# Fitting a nanobody to a MIP18 family-like protein

This site poses a problem of mixed chemistry. Prolines, isoleucines and aromatic rings offer greasy surface, but they lie among polar side chains and loop backbone that need hydrogen-bond partners when buried. The target is a MIP18 family-like domain-containing protein from Chloroflexota, possibly a single domain of it, and the binder is a 117-residue nanobody.

Target sequence: MTNSELTKTILDALHKVEHPSIAASLLDLGMVRGIEINEEGKVDLTLVIPFPAIPEQIRTHMINSLAQAAKAVGGEIVSVQVEVMNDEEKQTFMVKEQANWRG

Starting nanobody: QVQLAESGGGLVQPGGSLRLSCSASGGTGEIAIMGWYRQAPGKQRELVASILMRGDAMTNYADSVKGRFTISRDNVEKRVYLEMNNLKPEDTAVYYCNAVRGWRDYWGQGTQVTVSS

Predicted starting complex, target first:
């Protein structure tokens, strides 16, 4: 597998990861950005959360799901930064959340 | 609102076993994750174990309990169980059931587990 094929495969795998309560991927929700993938498939990314204090179990689930998705296709997440959405990002997120809410 | 009820705590000797149970009521079809936290006197509350209530039963455990505690679920009844084996005095704490629905935590009142010789 070439480096560009590995990168695309890892990105596609990450794009399938969803929030457990929302029928949309974390990427589509604007909850993941700054994805950097090196030649060895090592991944750095930023998890973007809608407010500073989210339940630890949701944060852990999202990070573990991203890590498992990358590992399944030959990647490895080595760094996750956490940031909080600004007001405009949060408004966009809330529209997508309501449209896809599973309950 | 989600309401949680714990049971199964008690006093046991070191090396003993207990099984905790937690049931959820109210809005329960929307619960995504359930689990257990514990808080010993003078310490911060810590995650013990959690389990995904949708799809595959993905679990997380604190390192201090791996191999000794097992979390399991009943998705139909919205219950979770914590089998605690080979209990140690360090496991003494109030154990709280936790549920996550969307972006909110819900907590039970806690059940005391005491491991003492």
């Amino acid at each position: 597998m070439t480096n560009s094929e590995l990168t695309k495969t890892i990105l596609d795998a990450l794009h399938k990861v969803e929030h457990p309560s929302i029928a949309a991927s974390l990427l589509d929700l604007g909850m993941v950005r700054g994805i950097e993938i090196n030649e060895e498939g090592k991944v750095d990314l930023t998890l973007v959360i809608p407010f500073p204090a989210i339940p630890e179990q949701i944060r852990t689930h999202m990070i573990n799901s991203l890590a498992q998705a990358a590992k399944a296709v030959g990647g490895e997440i080595v760094s996750v930064q956490v940031e909080v959405m600004n007001d405009e990002e949060k408004q966009t997120f809330m529209v997508k959340e309501q449209a896809n809410w599973r309950g | 609102q989600v309401q949680l009820a714990e049971s199964g705590g008690g006093l046991v000797q070191p090396g003993g076993s207990l099984r905790l149970s937690c049931s959820a009521s109210g809005g329960t079809g929307e619960i995504a994750i359930m689990g257990w936290y514990r808080q010993a006197p003078g310490k911060q509350r810590e995650l013990v174990a959690s389990i995904l209530m949708r799809g595959d039963a993905m679990t997380n455990y604190a390192d201090s309990v791996k191999g000794r505690f097992t979390i399991s679920r009943d998705n139909v009844e919205k219950r979770v169980y914590l089998e605690m084996n080979n209990l140690k005095p360090e496991d003494t704490a109030v154990y709280y059931c936790n549920a996550v629905r969307g972006w909110r935590d819900y907590w039970g009142q806690g059940t005391q587990v005491t491991v003492s010789s």

Every structure and binding effect described here is predicted by computation, not measured. Numbering runs sequentially along each chain and follows no antibody scheme. Swaps are always in the binder, and each step is compared with the current lead, the best design so far.

## Step 1: E30N

Problem: What happens when CDR1 trades a glutamate for a shorter, neutral asparagine?

Solution: E30N scores above the starting design and becomes the current lead. Glu30 only rests against target Gly103. Asn30 hydrogen-bonds with target Ser21 and packs against the target's Trp101, Arg102 and Gly103, while binder Gly102 gains a backbone bond to target His19. The compact amide seems to suit these loops.

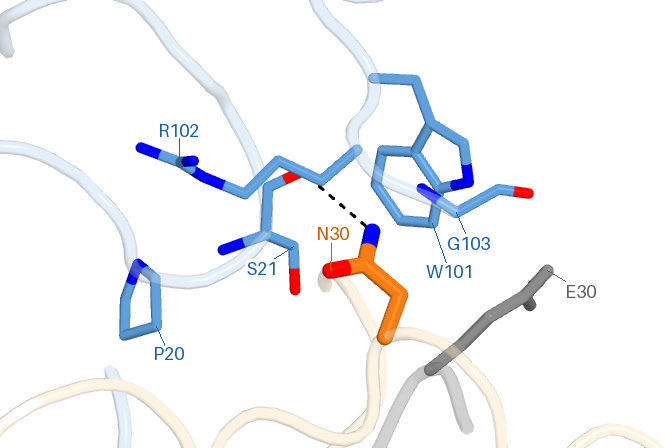
E30N, with the old side chain gray, the new one orange, and target residues including Ser21 and Trp101 blue. In every panel, a dashed line is a polar contact in that particular model; some don't hold up in repeat predictions, and the text doesn't count them.

## Step 2: N30M, A32L, L52V

Problem: How do three hydrophobic replacements across CDR1 and CDR2 fare?

Solution: Together they score far below the current lead. Met30 gives up the bonds to target Ser21. Leu32 adds contact with target Ile58, but Val52 no longer reaches target Pro20, and binder Arg54 loses its bond to that proline's backbone. Lost polar pairing may matter, though no single swap can be blamed.

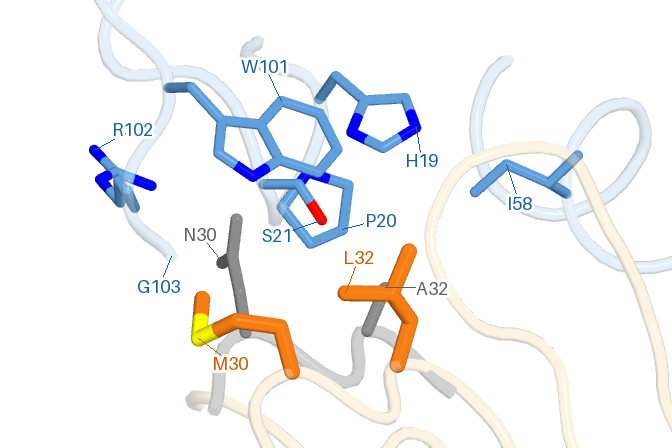
N30M and A32L near target Pro20, Ser21 and Ile58.

## Step 3: W103Y

Problem: Can tyrosine stand in for the tryptophan of CDR3?

Solution: W103Y scores far below the current lead. Trp103 fills a largely hydrophobic pocket that includes target Phe51, Ile54, Ile58 and Phe93, and hydrogen-bonds to target Glu97. The tyrosine design yields no reliable pose, so its contacts cannot be read. In this setting, the smaller ring may fill the pocket too loosely.

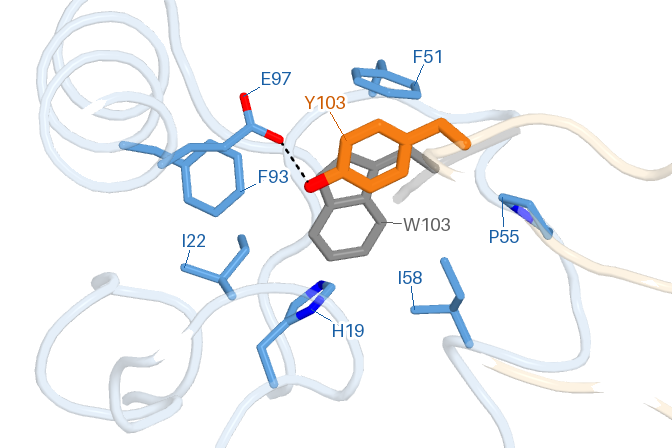
W103Y with target Phe51, Ile58, Phe93 and Glu97.

## Step 4: D105N

Problem: Does removing the negative charge near the end of CDR3 matter?

Solution: D105N scores level with the current lead and is not kept. Asn105 touches target Pro55, as the aspartate does, and adds a hydrogen bond to target Gln57. Binder Asn30 meanwhile loses its bond to the backbone of target Ser21, which may offset the gain.

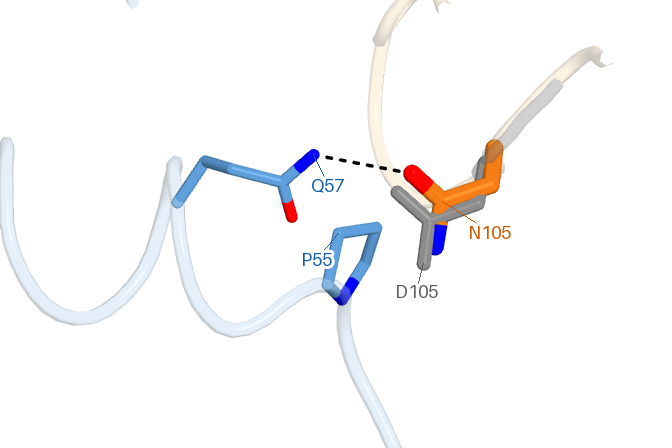
D105N beside target Pro55 and Gln57.

## Step 5: L52F

Problem: What does an aromatic ring do in place of CDR2's Leu52?

Solution: The design with L52F scores far below the current lead. Leu52 lies against both Pro20 and His61 of the target, whereas Phe52 keeps only His61. Binder Ile33 and Arg54 also lose packing, suggesting that the rigid ring unsettles its neighbours.

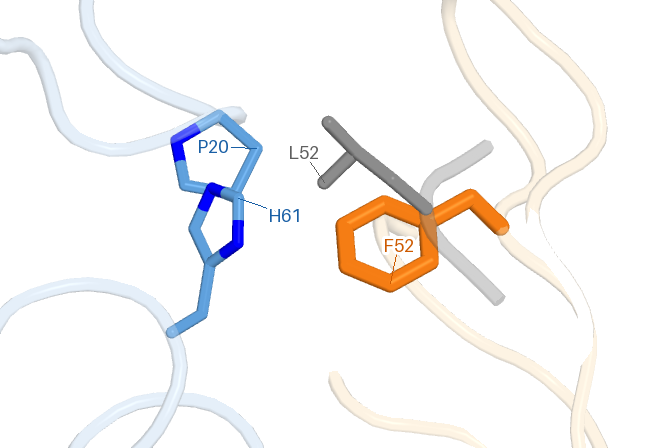
L52F with target Pro20 and His61.

## Step 6: G102T

Problem: What follows when the CDR3 glycine acquires a branched side chain?

Solution: G102T lands far below the current lead. The backbone of Gly102 hydrogen-bonds to target His19 and Ser21. Thr102 packs on target His19 and Trp101 but drops the Ser21 bond, and binder Trp103 loses touch with target Ile58. The loop probably needs glycine's small size or flexibility.

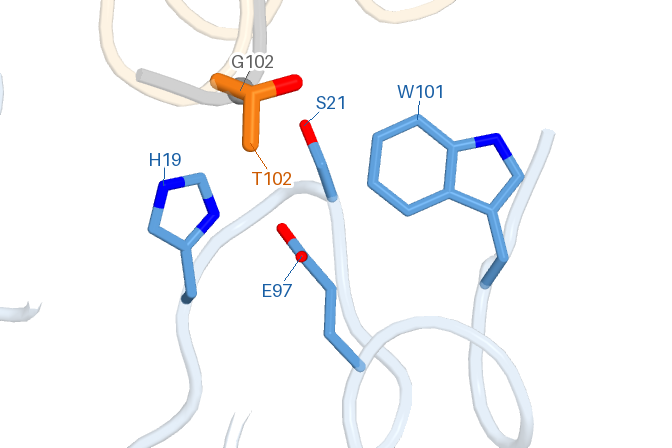
G102T near target His19, Ser21 and Trp101.

## Step 7: L52A, R54L, W103Y

Problem: How does Tyr103 fare alongside two smaller CDR2 residues?

Solution: This combination scores below the current lead. Ala52 hardly reaches target His61. Leu54 removes a positive charge close to target Arg102, but also the bond to the backbone of target Pro20. Tyr103 bonds to target Glu97 with a narrower footprint than tryptophan, and binder Asn30 leaves target Ser21. Any of these losses could contribute.

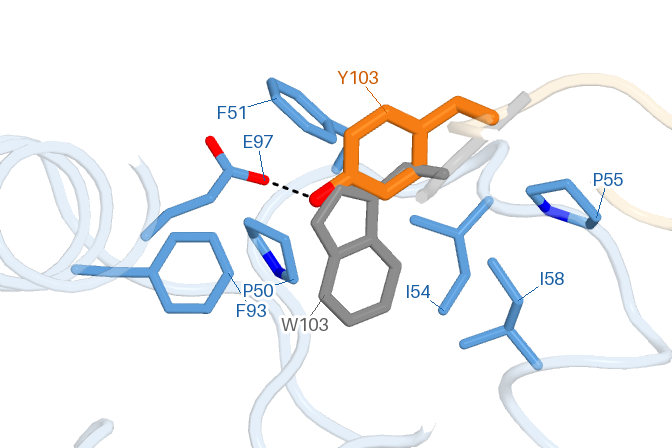
W103Y among target Phe51, Ile54, Pro55 and Glu97.

## Step 8: D105S

Problem: Is a small hydroxyl side chain enough at position 105?

Solution: With D105S, the design scores below the current lead. Serine touches target Pro55 just as aspartate does, and binder Arg54 slips off target Pro20. These modest changes do not clearly explain the drop.

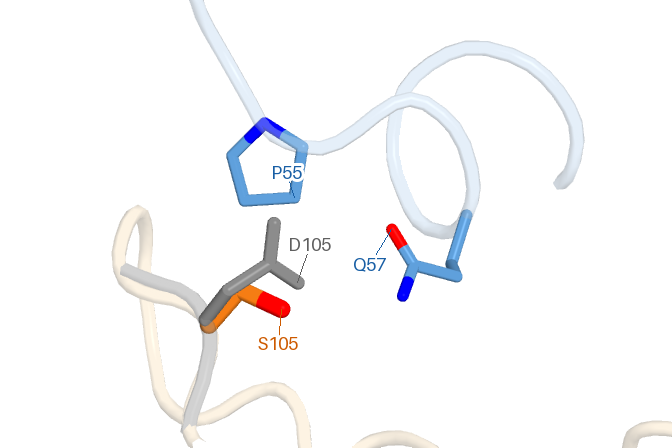
D105S next to target Pro55 and Gln57.

## Step 9: L52F, R101G, R104Y

Problem: What if Phe52 comes with the replacement of both CDR3 arginines?

Solution: The trio scores far below the current lead, with no dependable placement on the target. In the lead, binder Arg101 packs against target Trp101 and binder Arg104 grazes target Pro55. Since L52F is costly alone, this says little about either arginine.

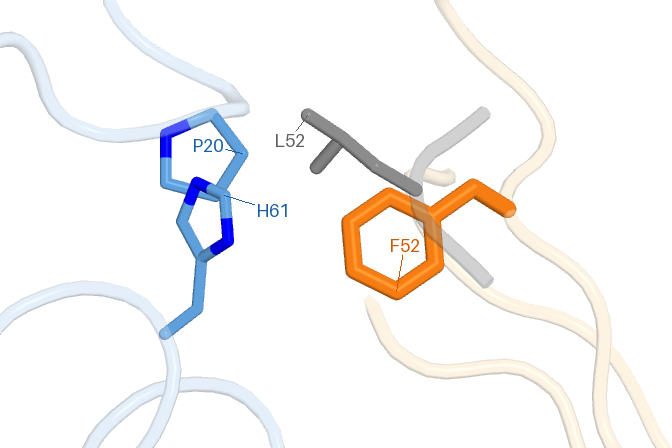
L52F alongside target Pro20 and His61.

## Step 10: R54Q, G102D, W103Y

Problem: How does Tyr103 do with an acidic neighbour and a neutral residue at 54?

Solution: These swaps score far below the current lead, and the binding geometry is uncertain. They alter binder residues that bond to target Pro20, His19, Ser21 and Glu97. Asp102 may crowd the loop or repel Glu97, but its effect is not isolated.

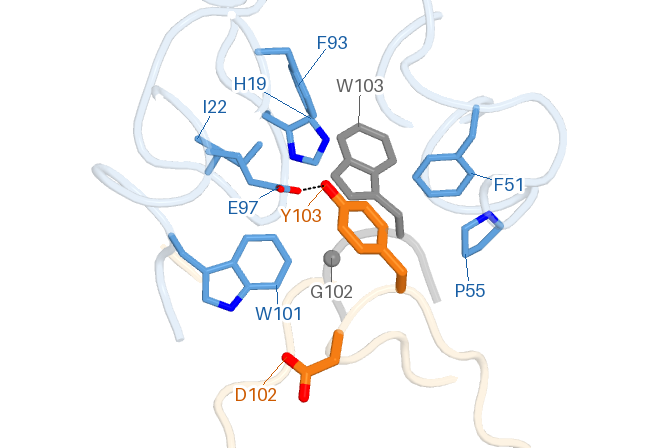
W103Y and G102D near target His19, Phe51 and Glu97.

## Step 11: S50R, V100I, R104N

Problem: What comes of enlarging residues in CDR2 and CDR3 while removing Arg104?

Solution: The result scores far below the current lead. Arg50 merely brushes target Gln57 and Thr60, and Asn104 stays as marginal at target Pro55 as the arginine. Ile100 keeps valine's contact with Pro55 but exchanges target Ile58 for Gln57. Crowding is possible, although the contacts leave so large a fall unexplained.

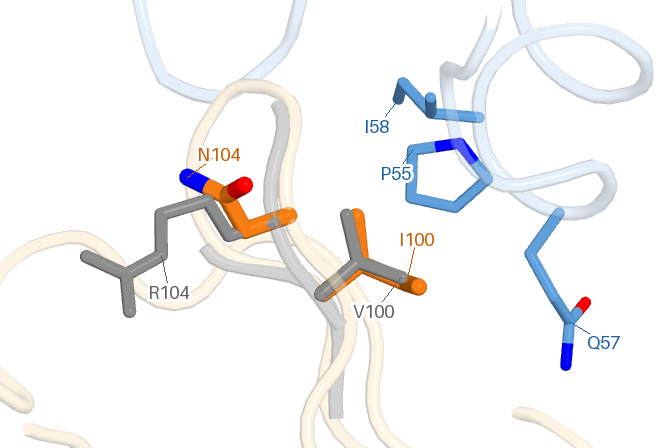
V100I and R104N by target Pro55, Gln57 and Ile58.

## Step 12: D105E

Problem: Does a longer acid at position 105 change anything?

Solution: D105E scores about even with the current lead, which stays. Glu105 preserves both the charge and the contact with target Pro55. Binder Asn30 and Arg54 each lose a bond to target backbone, at no evident cost.

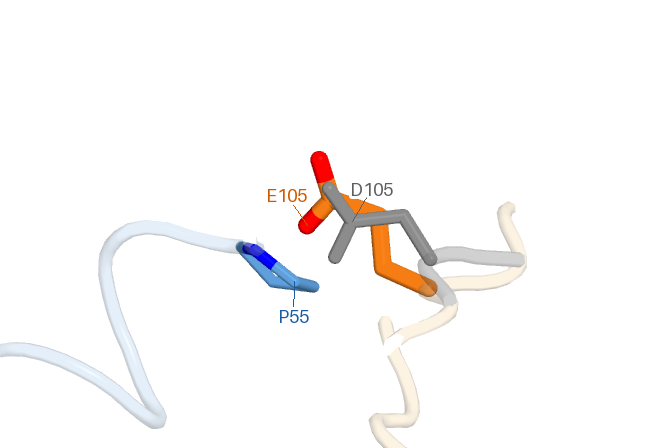
D105E beside target Pro55.

## Step 13: D105G

Problem: What happens with no side chain at position 105?

Solution: D105G scores below the current lead. Glycine keeps only faint contact with target Pro55. Taken with the serine result, this suggests that the position prefers a side chain at least as large as aspartate's.

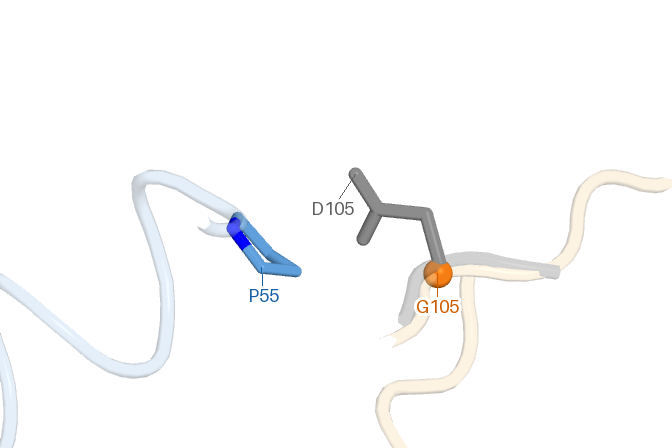
D105G with target Pro55.

## Step 14: N30E, M58I, W103Y

Problem: How does Tyr103 fare with glutamate restored in CDR1 and isoleucine at 58 in CDR2?

Solution: The set scores above the current lead and replaces it, carrying all three swaps forward. Glu30 leaves target Ser21 and pairs backbone to backbone with target Arg102. Where Met58 only skims target Gln68, binder Ile58 packs on target Asn64 and Gln68. Tyr103 keeps the bond to target Glu97 and lies against target Phe51, Pro55 and Trp101.

Binder Ser50 and Thr59 also gain hydrogen bonds to target His61 and Asn64, respectively. The nanobody appears to settle differently against the helix, which may let tyrosine fit. The credit belongs to the combination.

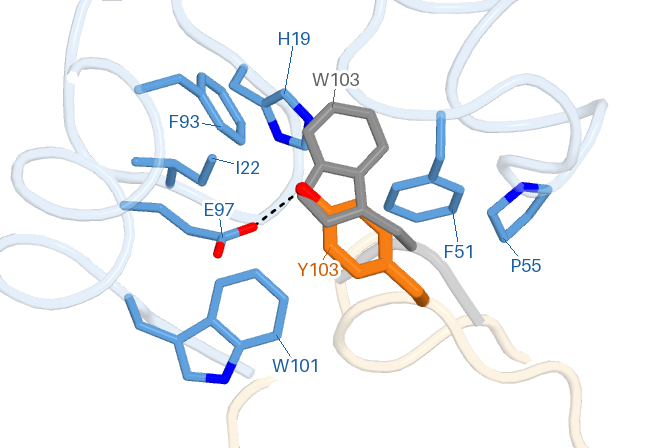
W103Y with target Phe51, Pro55, Glu97 and Trp101.

## Step 15: G102Y

Problem: Is there room for a second tyrosine beside Tyr103?

Solution: G102Y scores far below the current lead. Gly102 holds target Ser21 through its backbone, while the variant has no trustworthy pose. As with threonine, a side chain here probably obstructs the loop's close approach.

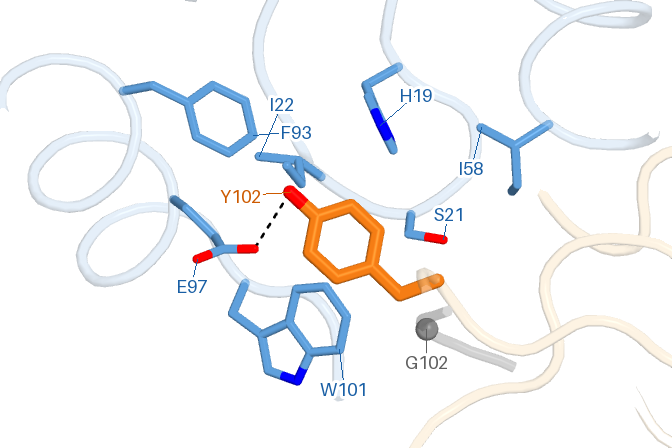
G102Y near target His19, Ser21 and Trp101.

## Step 16: D105N

Problem: What does asparagine at 105 do in the Tyr103 design?

Solution: Here D105N scores above the current lead and is adopted. Asp105 has no consistent target contact in this background, whereas Asn105 hydrogen-bonds to target Gln57. Binder Tyr37 gains a bond to Gln57 as Ser50 loses one, and binder Ile33 reaches target Pro20. Unlike a carboxylate, an amide can both donate and accept, which may suit the glutamine.

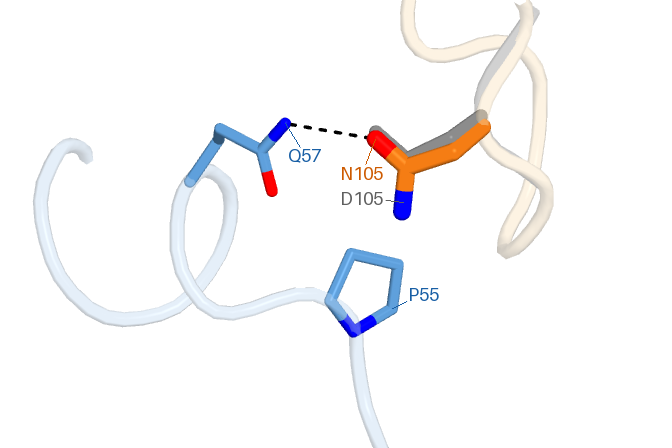
D105N by target Pro55 and Gln57.

## Step 17: S50N

Problem: Can an amide replace the hydroxyl of CDR2's Ser50?

Solution: S50N scores below the current lead. Both side chains bond to target His61, and binder Arg54 even gains a salt bridge to target Glu18 and bonds to nearby backbone. However, binder Ile58 comes away from target Asn64 and Gln68, and binder Asn60 from target Thr60. The larger residue may tilt the nanobody off the helix.

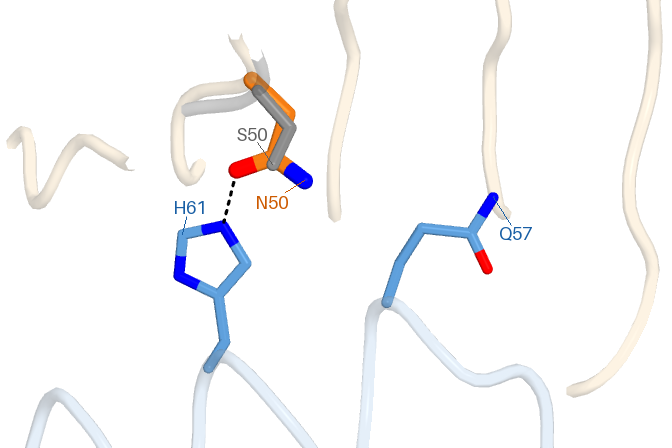
S50N with target Gln57 and His61.

## The overall best design

The step 16 design is the best, scoring far above the start with a confidently predicted interface. It differs from the start by M58I, W103Y and D105N, since position 30 returns to glutamate.

Final nanobody: QVQLAESGGGLVQPGGSLRLSCSASGGTGEIAIMGWYRQAPGKQRELVASILMRGDAITNYADSVKGRFTISRDNVEKRVYLEMNNLKPEDTAVYYCNAVRGYRNYWGQGTQVTVSS

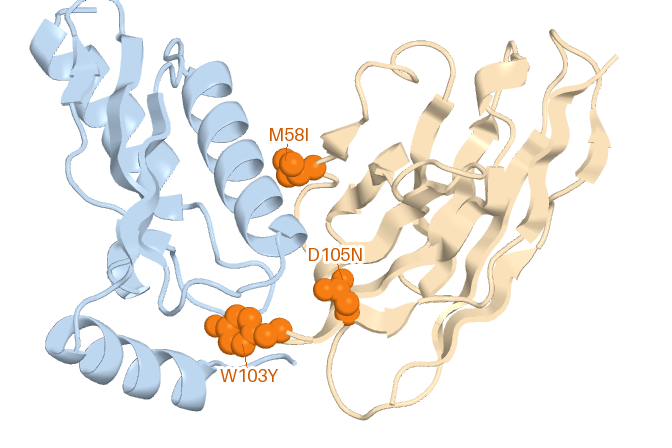
The final complex, target pale blue and binder pale orange, with side chains that differ from the start as orange spheres.

## What this target wants

The predictions favor an aromatic residue at binder position 103 that packs among target Phe51, Ile54 and Ile58 and donates a hydrogen bond to target Glu97. Tryptophan serves in the early leads, and tyrosine comes out ahead only together with Glu30 and binder Ile58. Beside it, they favor glycine at 102, bonding to target Ser21 through its backbone.

Along the target helix, the favored pattern combines aliphatic packing from binder Ile33, Leu52, Ile58 and Val100 with neutral polar partners: binder Tyr37, Asn98 and Asn105 for target Gln57, and binder Ser50 for target His61. Position 30 does well with a polar residue, either asparagine at target Ser21 or glutamate, which forms a salt bridge with target Arg102 in the final model.

The predictions argue against side chains at binder position 102, phenylalanine at 52, enlargement at 50, and serine or glycine at 105. They also show that a swap's value depends on its surroundings, as both W103Y and D105N fare differently in different leads.